The starting design was a nanobody that sat against a helix and neighbouring strand of its target, a response regulatory domain-containing protein from unclassified Nitrososphaerota. All structures and changes in binding were computed, not measured.

Target sequence: MPRKKNILLIDPAPAASYMITMILKLNNFDVMPYSDPELAFSDFQKGVYDLILVDLEMKGINGFELYKRMRQIDDKVSVCFMTVLREKHLNEFKSSFPTFPSTRLVEKPVGTEDLLEILRLNLVDSE

Starting nanobody: QVQLQESGGGLVQAGGSLRLSCAASGSSISDFLMDWDRQAPGKQRELVATIPSSGTALYADSVKGRFTISRDNAKNTVYLQMNSLKPEDTAVYYCNALRLPPHRPPKEYWGQGTQVTVSS

Modelled complex:
């Protein structure tokens, strides 16, 4: 049996965090959900997680900057981002962060199949 | 600190029914995501059913239409009604509680499990 992939979920919205946790658990993932990005970073350790699933828009820190800080601790962990931003505001974000990996982005509200597809694609890359 | 105790497991013939209970103590479960997981020998633990504090329960495809998760917050208890049982439902069934308090690390609690055995 292949090992369950372990997901670090960082989403300050509790209802979304519980829903995503339920979906991932149903699809054979282990999940550690955090609502507070500062606590998620404080607890973060090398080698624990296969992928970080993180909301792009968070109070105090955006998800891409948080991921870059976490990569200083674990340079092998993969990432997927979630966003409610659309069109103009998303383009403004991308202009401010030109190295942002747009192909790792899923739009909220997250459909089950879209979430699972992007995770599977990016977990294969992390091996 | 939350403690979870499962009960209601046992031996049952295929096609039969069982009702599992998960009694919680120490704190109210009203704010928790409550799950039933199962693990058969030599297999990975899998989620069977999950019910949030408010909203719709979700089920693994293998049990949809046969199993029903419910919660009684006043009794601090979660149930799993298992109907039309099959030999492949044989496993240890675990209750799980997850809470995401603001500004604190997440809290997850597991019960010790109850054996369900379905004979052909």
């Amino acid at each position: 049996m292949p090992r369950k992939k372990n997901i670090l979920l960082i989403d300050p919205a509790p209802a979304a965090s519980y829903m995503i946790t339920m979906i991932l658990k149903l699809n054979n993932f282990d999940v550690m959900p955090y609502s507070d990005p500062e606590l998620a970073f404080s607890d973060f350790q090398k080698g624990v997680y296969d992928l970080i699933l993180v909301d792009l828009e968070m109070k105090g820190i955006n998800g891409f900057e948080l991921y870059k800080r976490m990569r200083q601790i674990d340079d092998k962990v993969s990432v997927c981002f979630m966003t409610v931003l659309r069109e103009k505001h998303l383009n403004e974000f991308k202009s401010s962060f030109p190295t942002f990996p747009s192909t790792r982005l899923v739009e909220k509200p997250v459909g089950t199949e879209d979430l699972l597809e992007i995770l599977r694609l990016n977990l294969v890359d992390s091996e | 600190q939350v403690q979870l105790q499962e009960s209601g497991g046992g031996l049952v013939q295929a096609g039969g029914s069982l009702r599992l209970s998960c009694a919680a103590s120490g704190s109210s479960i009203s704010d928790f995501l409550m799950d039933w997981d199962r693990q058969a020998p030599g297999k990975q633990r899998e989620l069977v059913a999950t019910i949030p504090s408010s909203g719709t329960a979700l089920y693994a495809d293998s049990v949809k239409g046969r199993f029903t998760i419910s919660r009684d917050n006043a009794k601090n208890t979660v149930y799993l009604q298992m109907n039309s049982l099959k030999p492949e439902d044989t496993a240890v069934y675990y209750c799980n509680a997850l809470r995401l308090p603001p500004h604190r690390p997440p809290k997850e609690y597991w019960g010790q499990g109850t054996q369900v055995t379905v004979s052909s």

Numbering ran sequentially along each chain, not by an antibody scheme. Binder residues Leu33 (CDR1), Leu47 (framework), Thr50, Pro52 and Leu58 (CDR2) covered the target helix around Tyr18, Met22 and Leu26, while CDR3 lay against the target strand around Pro33. The binder's Asp35 and Glu108 formed salt bridges with target Lys25.

The first mutant was p.Leu33Gly + p.Pro52Ile + p.Leu100Phe + p.Arg104Phe. The first three positions had together covered target Tyr18, Met22 and Pro33, while Arg104 grazed Leu39. Predicted affinity decreased sharply. No reliable pose emerged, and no single mutation could be blamed.

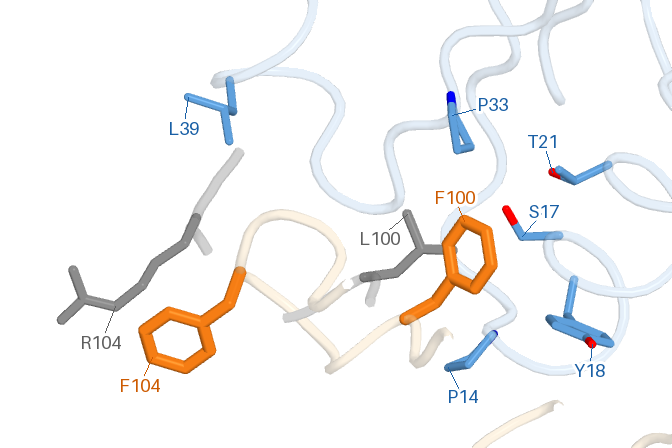
The p.Leu100Phe + p.Arg104Phe mutations (old side chains gray, new orange) with target residues (blue) including Tyr18, Pro33 and Leu39. Throughout, dashed lines are the polar contacts of just the one model drawn; a bond that most other predictions lack is treated as absent in the text.

In CDR2, p.Tyr59Phe removed the hydroxyl from a residue that skimmed target Leu26. Computed binding was essentially unchanged. Phenylalanine kept that marginal contact, suggesting that the hydroxyl contributed little.

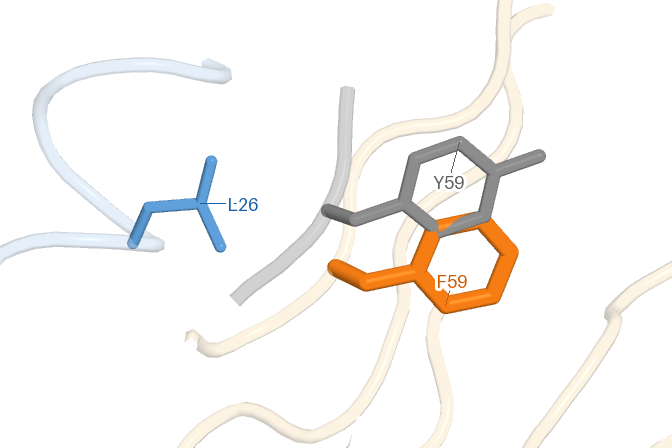
The p.Tyr59Phe mutation beside target Leu26.

The CDR3 pair p.Arg104Val + p.Pro105Ile replaced residues that brushed target Leu39 and, for the proline, Tyr34 and Asp43. It ranked worse. Val104 settled against target Asp36, but binder Pro106 lost its packing on target Pro33, perhaps because the loop had shifted.

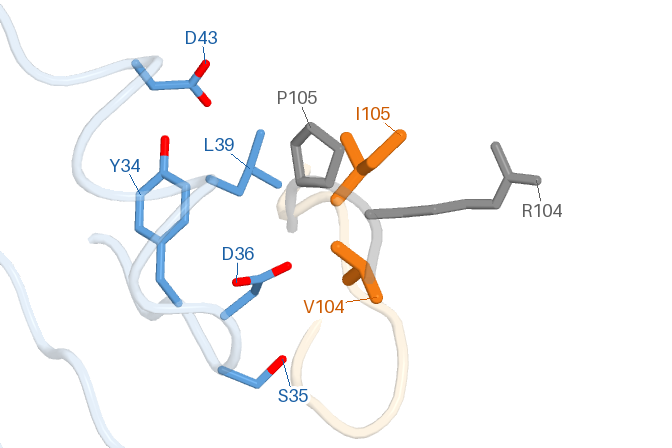
The p.Arg104Val + p.Pro105Ile pair near target Tyr34, Asp36, Leu39 and Asp43.

Next, p.Leu33Phe + p.Leu100Phe enlarged two leucines that shared target Tyr18 and also touched Met22 and Pro33, respectively. The predicted loss was large, with no dependable pose. Crowding around the tyrosine was possible, although either mutation might have been responsible.

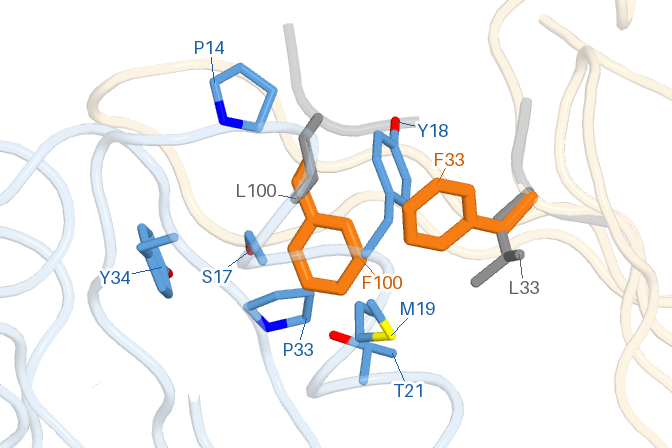
The p.Leu33Phe + p.Leu100Phe mutant laid onto the earlier design's pose, near target Tyr18, Thr21 and Pro33.

With p.Thr56Ser, a CDR2 residue at the fringe of target Met22 lost a methyl group. The mutant ranked about the same. Serine remained peripheral, and extra packing elsewhere brought no evident benefit.

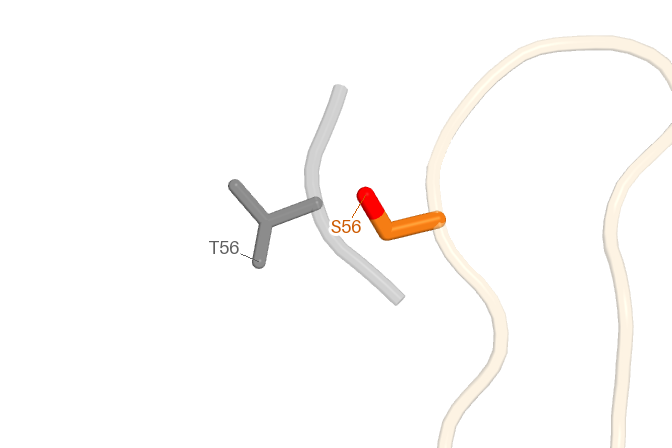
The p.Thr56Ser mutation, with no target residue close enough to draw.

The mutant p.Leu33Val + p.Asn96Tyr + p.Arg99Phe + p.Pro105Ile shortened the leucine resting on target Tyr18 and Met22 and altered three CDR3 residues with only glancing contacts. Computed binding went down steeply. The nanobody could not be placed with confidence, leaving the cause unresolved.

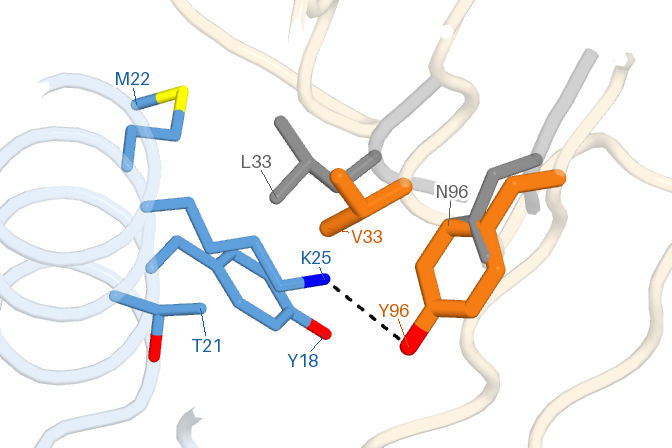
The p.Leu33Val + p.Asn96Tyr mutations with target Tyr18, Thr21, Met22 and Lys25.

In CDR3, p.Pro101Gly replaced a proline that scarcely reached target Ser35. Predicted affinity increased, and this mutant displaced the starting design as the incumbent, the best so far. The Gly101 backbone hydrogen-bonded to Ser35, and binder Asp31 and Ser53 gained hydrogen bonds to target Tyr18. Glycine offers flexibility and a backbone NH that proline lacks, which probably helped the loop fit.

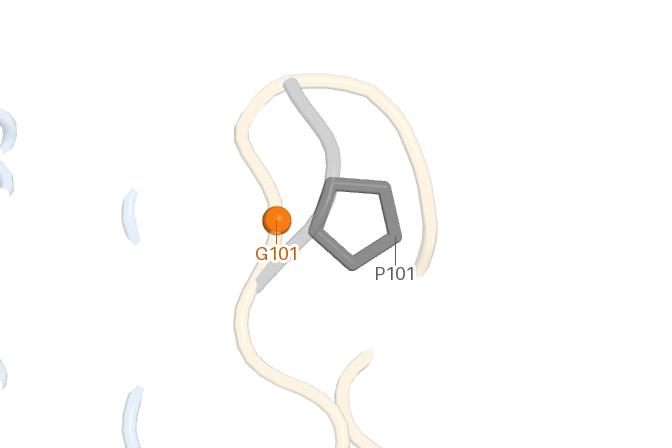
The p.Pro101Gly mutation, with no target residue near enough to show.

On this background, p.Arg104Lys exchanged positive side chains at a position grazing target Leu39. Computed binding held steady. Lysine made the same faint contact, as suited a peripheral site.

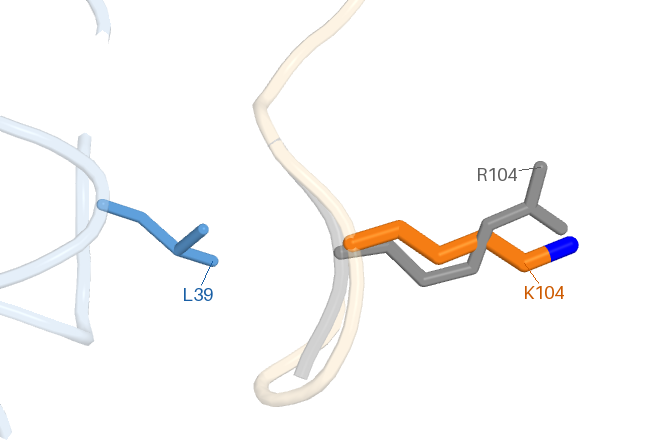
The p.Arg104Lys mutation beside target Leu39.

The CDR2 mutation p.Thr50Lys replaced a threonine packed against target Met22. The mutant was predicted to bind far worse and gave no trustworthy pose. A long, charged side chain probably could not be accommodated on this hydrophobic patch, particularly near the target's positive Lys25.

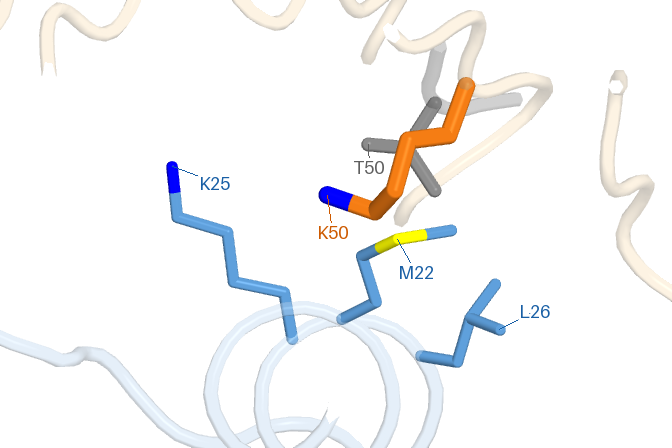
The p.Thr50Lys mutation with target Met22, Lys25 and Leu26.

With p.Glu108Gly, CDR3 gave up its salt bridge to target Lys25. Predicted affinity hardly moved. Glycine made no lasting contact, but binder Asn96 gained a hydrogen bond to the lysine and, alongside binder Asp35, may have compensated.

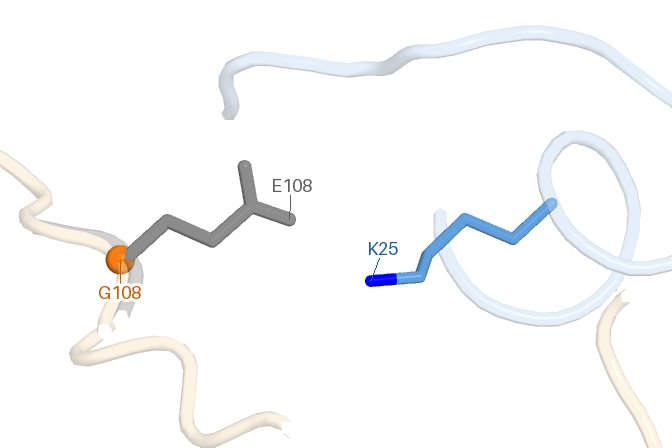
The p.Glu108Gly mutation beside target Lys25.

Next came p.Ser53Asp + p.Leu98Asp + p.Gly101Pro + p.Lys107Leu. Ser53 and Gly101 had hydrogen-bonded to target Tyr18 and Ser35, Leu98 had rested on target Pro33, and Lys107 had no stable partner. The mutant ranked far worse, and its pose was uncertain. Restoring the proline and charging a hydrophobic contact were both plausible causes.

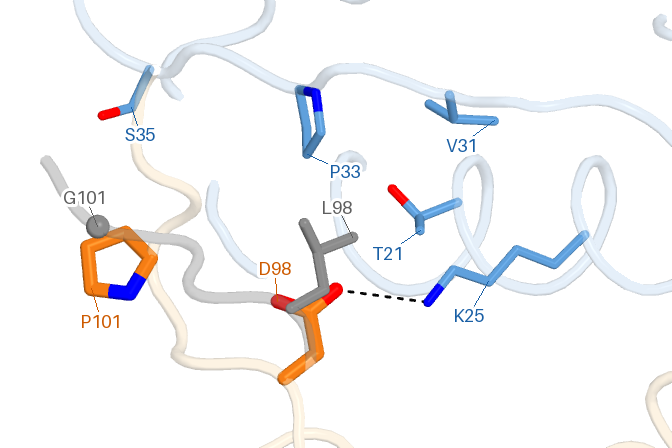
The p.Leu98Asp + p.Gly101Pro mutations near target Lys25, Pro33 and Ser35.

In p.Ser53Pro + p.Pro102Arg, the CDR2 serine bonded to target Tyr18 changed together with a CDR3 proline bordering target Ser35 and Asp36. A predicted gain made this the incumbent. Pro53 packed against Tyr18, Arg102 touched the target only lightly, and binder Gly101 formed backbone-to-backbone hydrogen bonds with target Pro33 and Ser35. These gains apparently outweighed the loss of polar contacts from framework Gln44 and Arg45, although neither mutation was tested alone.

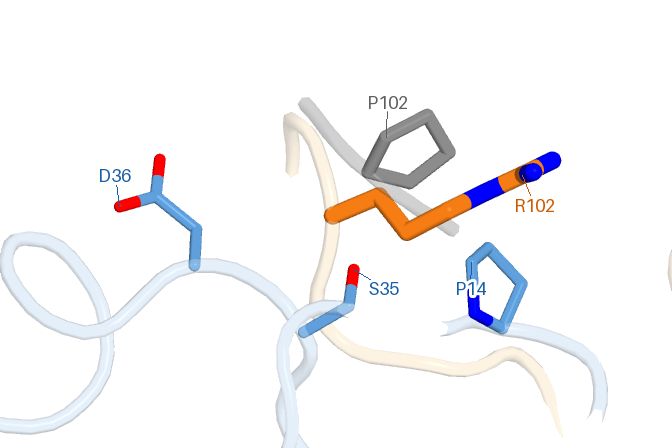
The p.Pro102Arg mutation with target Pro14, Ser35 and Asp36.

The following mutant carried p.Phe32Ala + p.Ser54Asp + p.Leu100Phe + p.Glu108Asp. Phe32 had grazed target Tyr18, Ser54 had no regular partner, Leu100 had lain against target Pro14, Ser17, Tyr18 and Pro33, and Glu108 had paired with target Lys25. Computed binding went up, and all four mutations were carried forward. Phe100 exchanged Pro14 for target Thr21, and binder Arg102 hydrogen-bonded to Tyr18. As the other three new residues made little or no contact, a ring fitting between helix and strand was a likely but unproven explanation.

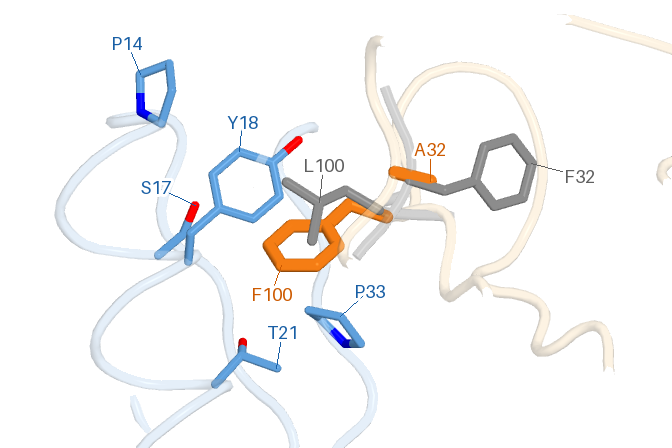
The p.Phe32Ala + p.Leu100Phe mutations with target Ser17, Tyr18, Thr21 and Pro33.

The combination p.Asp31Glu + p.Phe100Val + p.Arg104Asn + p.Pro106Phe altered that ring, an aspartate whose backbone bonded to target Tyr18, the peripheral arginine, and a proline seated on target Met32, Pro33 and Tyr34. A large predicted loss followed. Glu31 kept the backbone bond, but Val100 no longer packed on target Ser17 or Thr21, Asn104 and Phe106 made no persistent contact, and binder Gly101 lost bonds to target Ser35 and Asp36. CDR3 seemed to have been partly unseated.

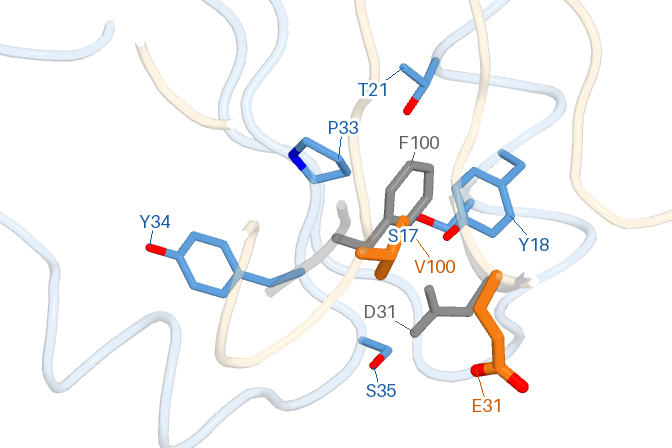
The p.Asp31Glu + p.Phe100Val mutations near target Tyr18, Thr21, Pro33 and Ser35.

Alone, p.Pro52Ile replaced the CDR2 proline lying on target Tyr18 and Met22. Predicted affinity decreased. Isoleucine kept both partners, but binder Leu33 lost its packing on Tyr18, suggesting that the bulkier residue disturbed its neighbour.

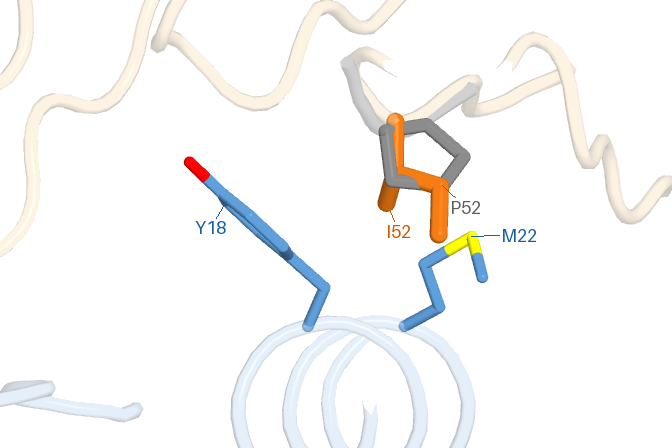
The p.Pro52Ile mutation with target Tyr18 and Met22.

The mutation p.Tyr59His revisited the position at the edge of target Leu26. It ranked about level with the incumbent. Histidine, like phenylalanine earlier, made only a slight contact that probably mattered little.

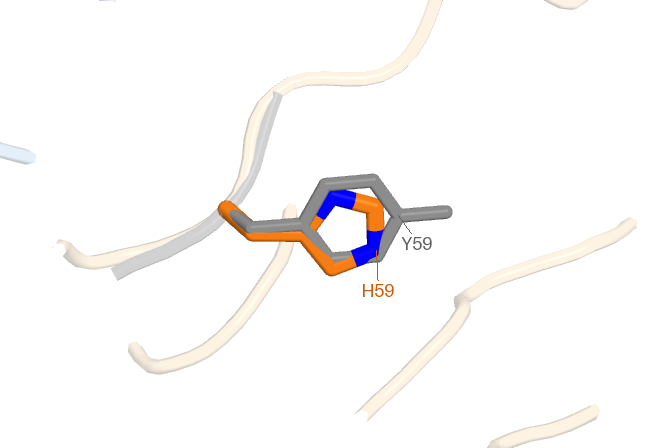
The p.Tyr59His mutation, with no target residue within drawing range.

In p.Tyr59Leu + p.Leu98Asp, the same tyrosine changed along with the CDR3 leucine on target Pro33. Computed binding went down markedly. Leu59 still skimmed target Leu26 and Asp98 formed a salt bridge with target Lys25, but binder Gly101, Arg102 and Pro106 all lost contacts. Given the earlier tolerance at position 59, aspartate was the likelier cause, its charge pairing a poor substitute for hydrophobic packing.

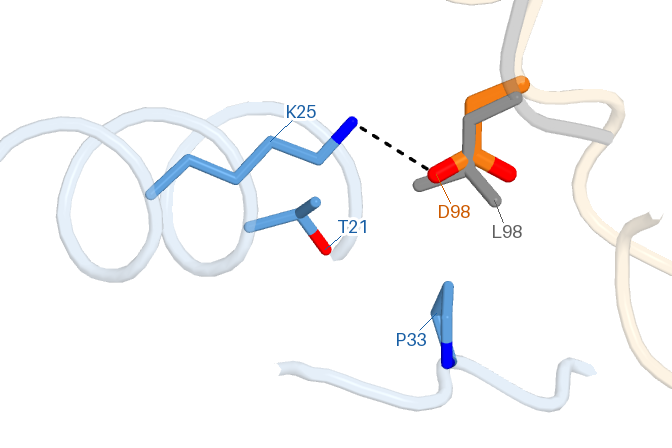
The p.Leu98Asp mutation with target Thr21, Lys25 and Pro33.

The reversion p.Pro53Ser + p.Phe100Leu replaced the proline on target Tyr18 and the ring between helix and strand. It was predicted to bind much worse. Ser53 hardly reached Tyr18, Leu100 traded target Thr21 for Pro14, and binder Gly101 and Arg102 lost hydrogen bonds to target Ser35 and Tyr18. One or both rings therefore appeared to support the surrounding contacts.

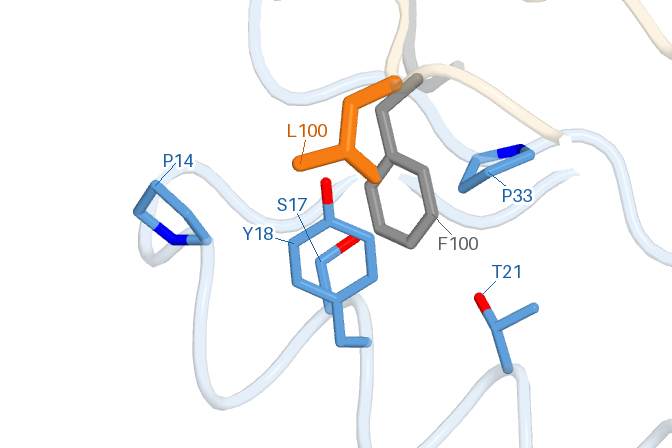
The p.Phe100Leu mutation with target Pro14, Ser17, Tyr18, Thr21 and Pro33.

The best design overall carried p.Phe32Ala + p.Ser53Pro + p.Ser54Asp + p.Leu100Phe + p.Pro101Gly + p.Pro102Arg + p.Glu108Asp. It ranked far better than the start, with a confidently modelled interface.

Final nanobody: QVQLQESGGGLVQAGGSLRLSCAASGSSISDALMDWDRQAPGKQRELVATIPPDGTALYADSVKGRFTISRDNAKNTVYLQMNSLKPEDTAVYYCNALRFGRHRPPKDYWGQGTQVTVSS

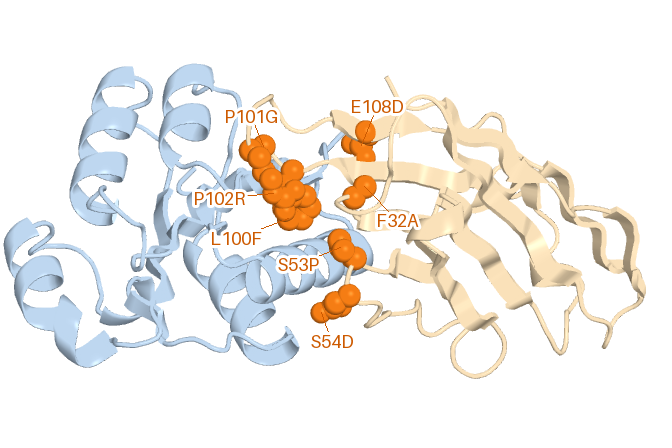
The final complex, with the target pale blue, the binder pale orange and side chains that differ from the start as orange spheres.

The predictions favoured a binder that covered target Tyr18, Met22 and Leu26 with compact, largely nonpolar side chains: Leu33, Leu47, Thr50, Pro52, Pro53 and Leu58. Around target Pro33, they favoured binder Leu98 and Pro106, an aromatic ring at 100 reaching across to the helix, and glycine at 101 to pair with the target backbone. Of these, only positions 50, 52 and 101 were probed singly. Binder Asp35 and Asn96 supplied polar partners for target Lys25, as Arg102 and the Asp31 backbone did for target Tyr18, while binder positions 56, 59, 104 and 108 tolerated the single mutations tried. The changes to avoid were lysine at 50, isoleucine at 52, proline at 101 and, on the weaker evidence of combined mutations, aspartate at 98, a smaller side chain at 100, or replacement of Leu33 or Pro106.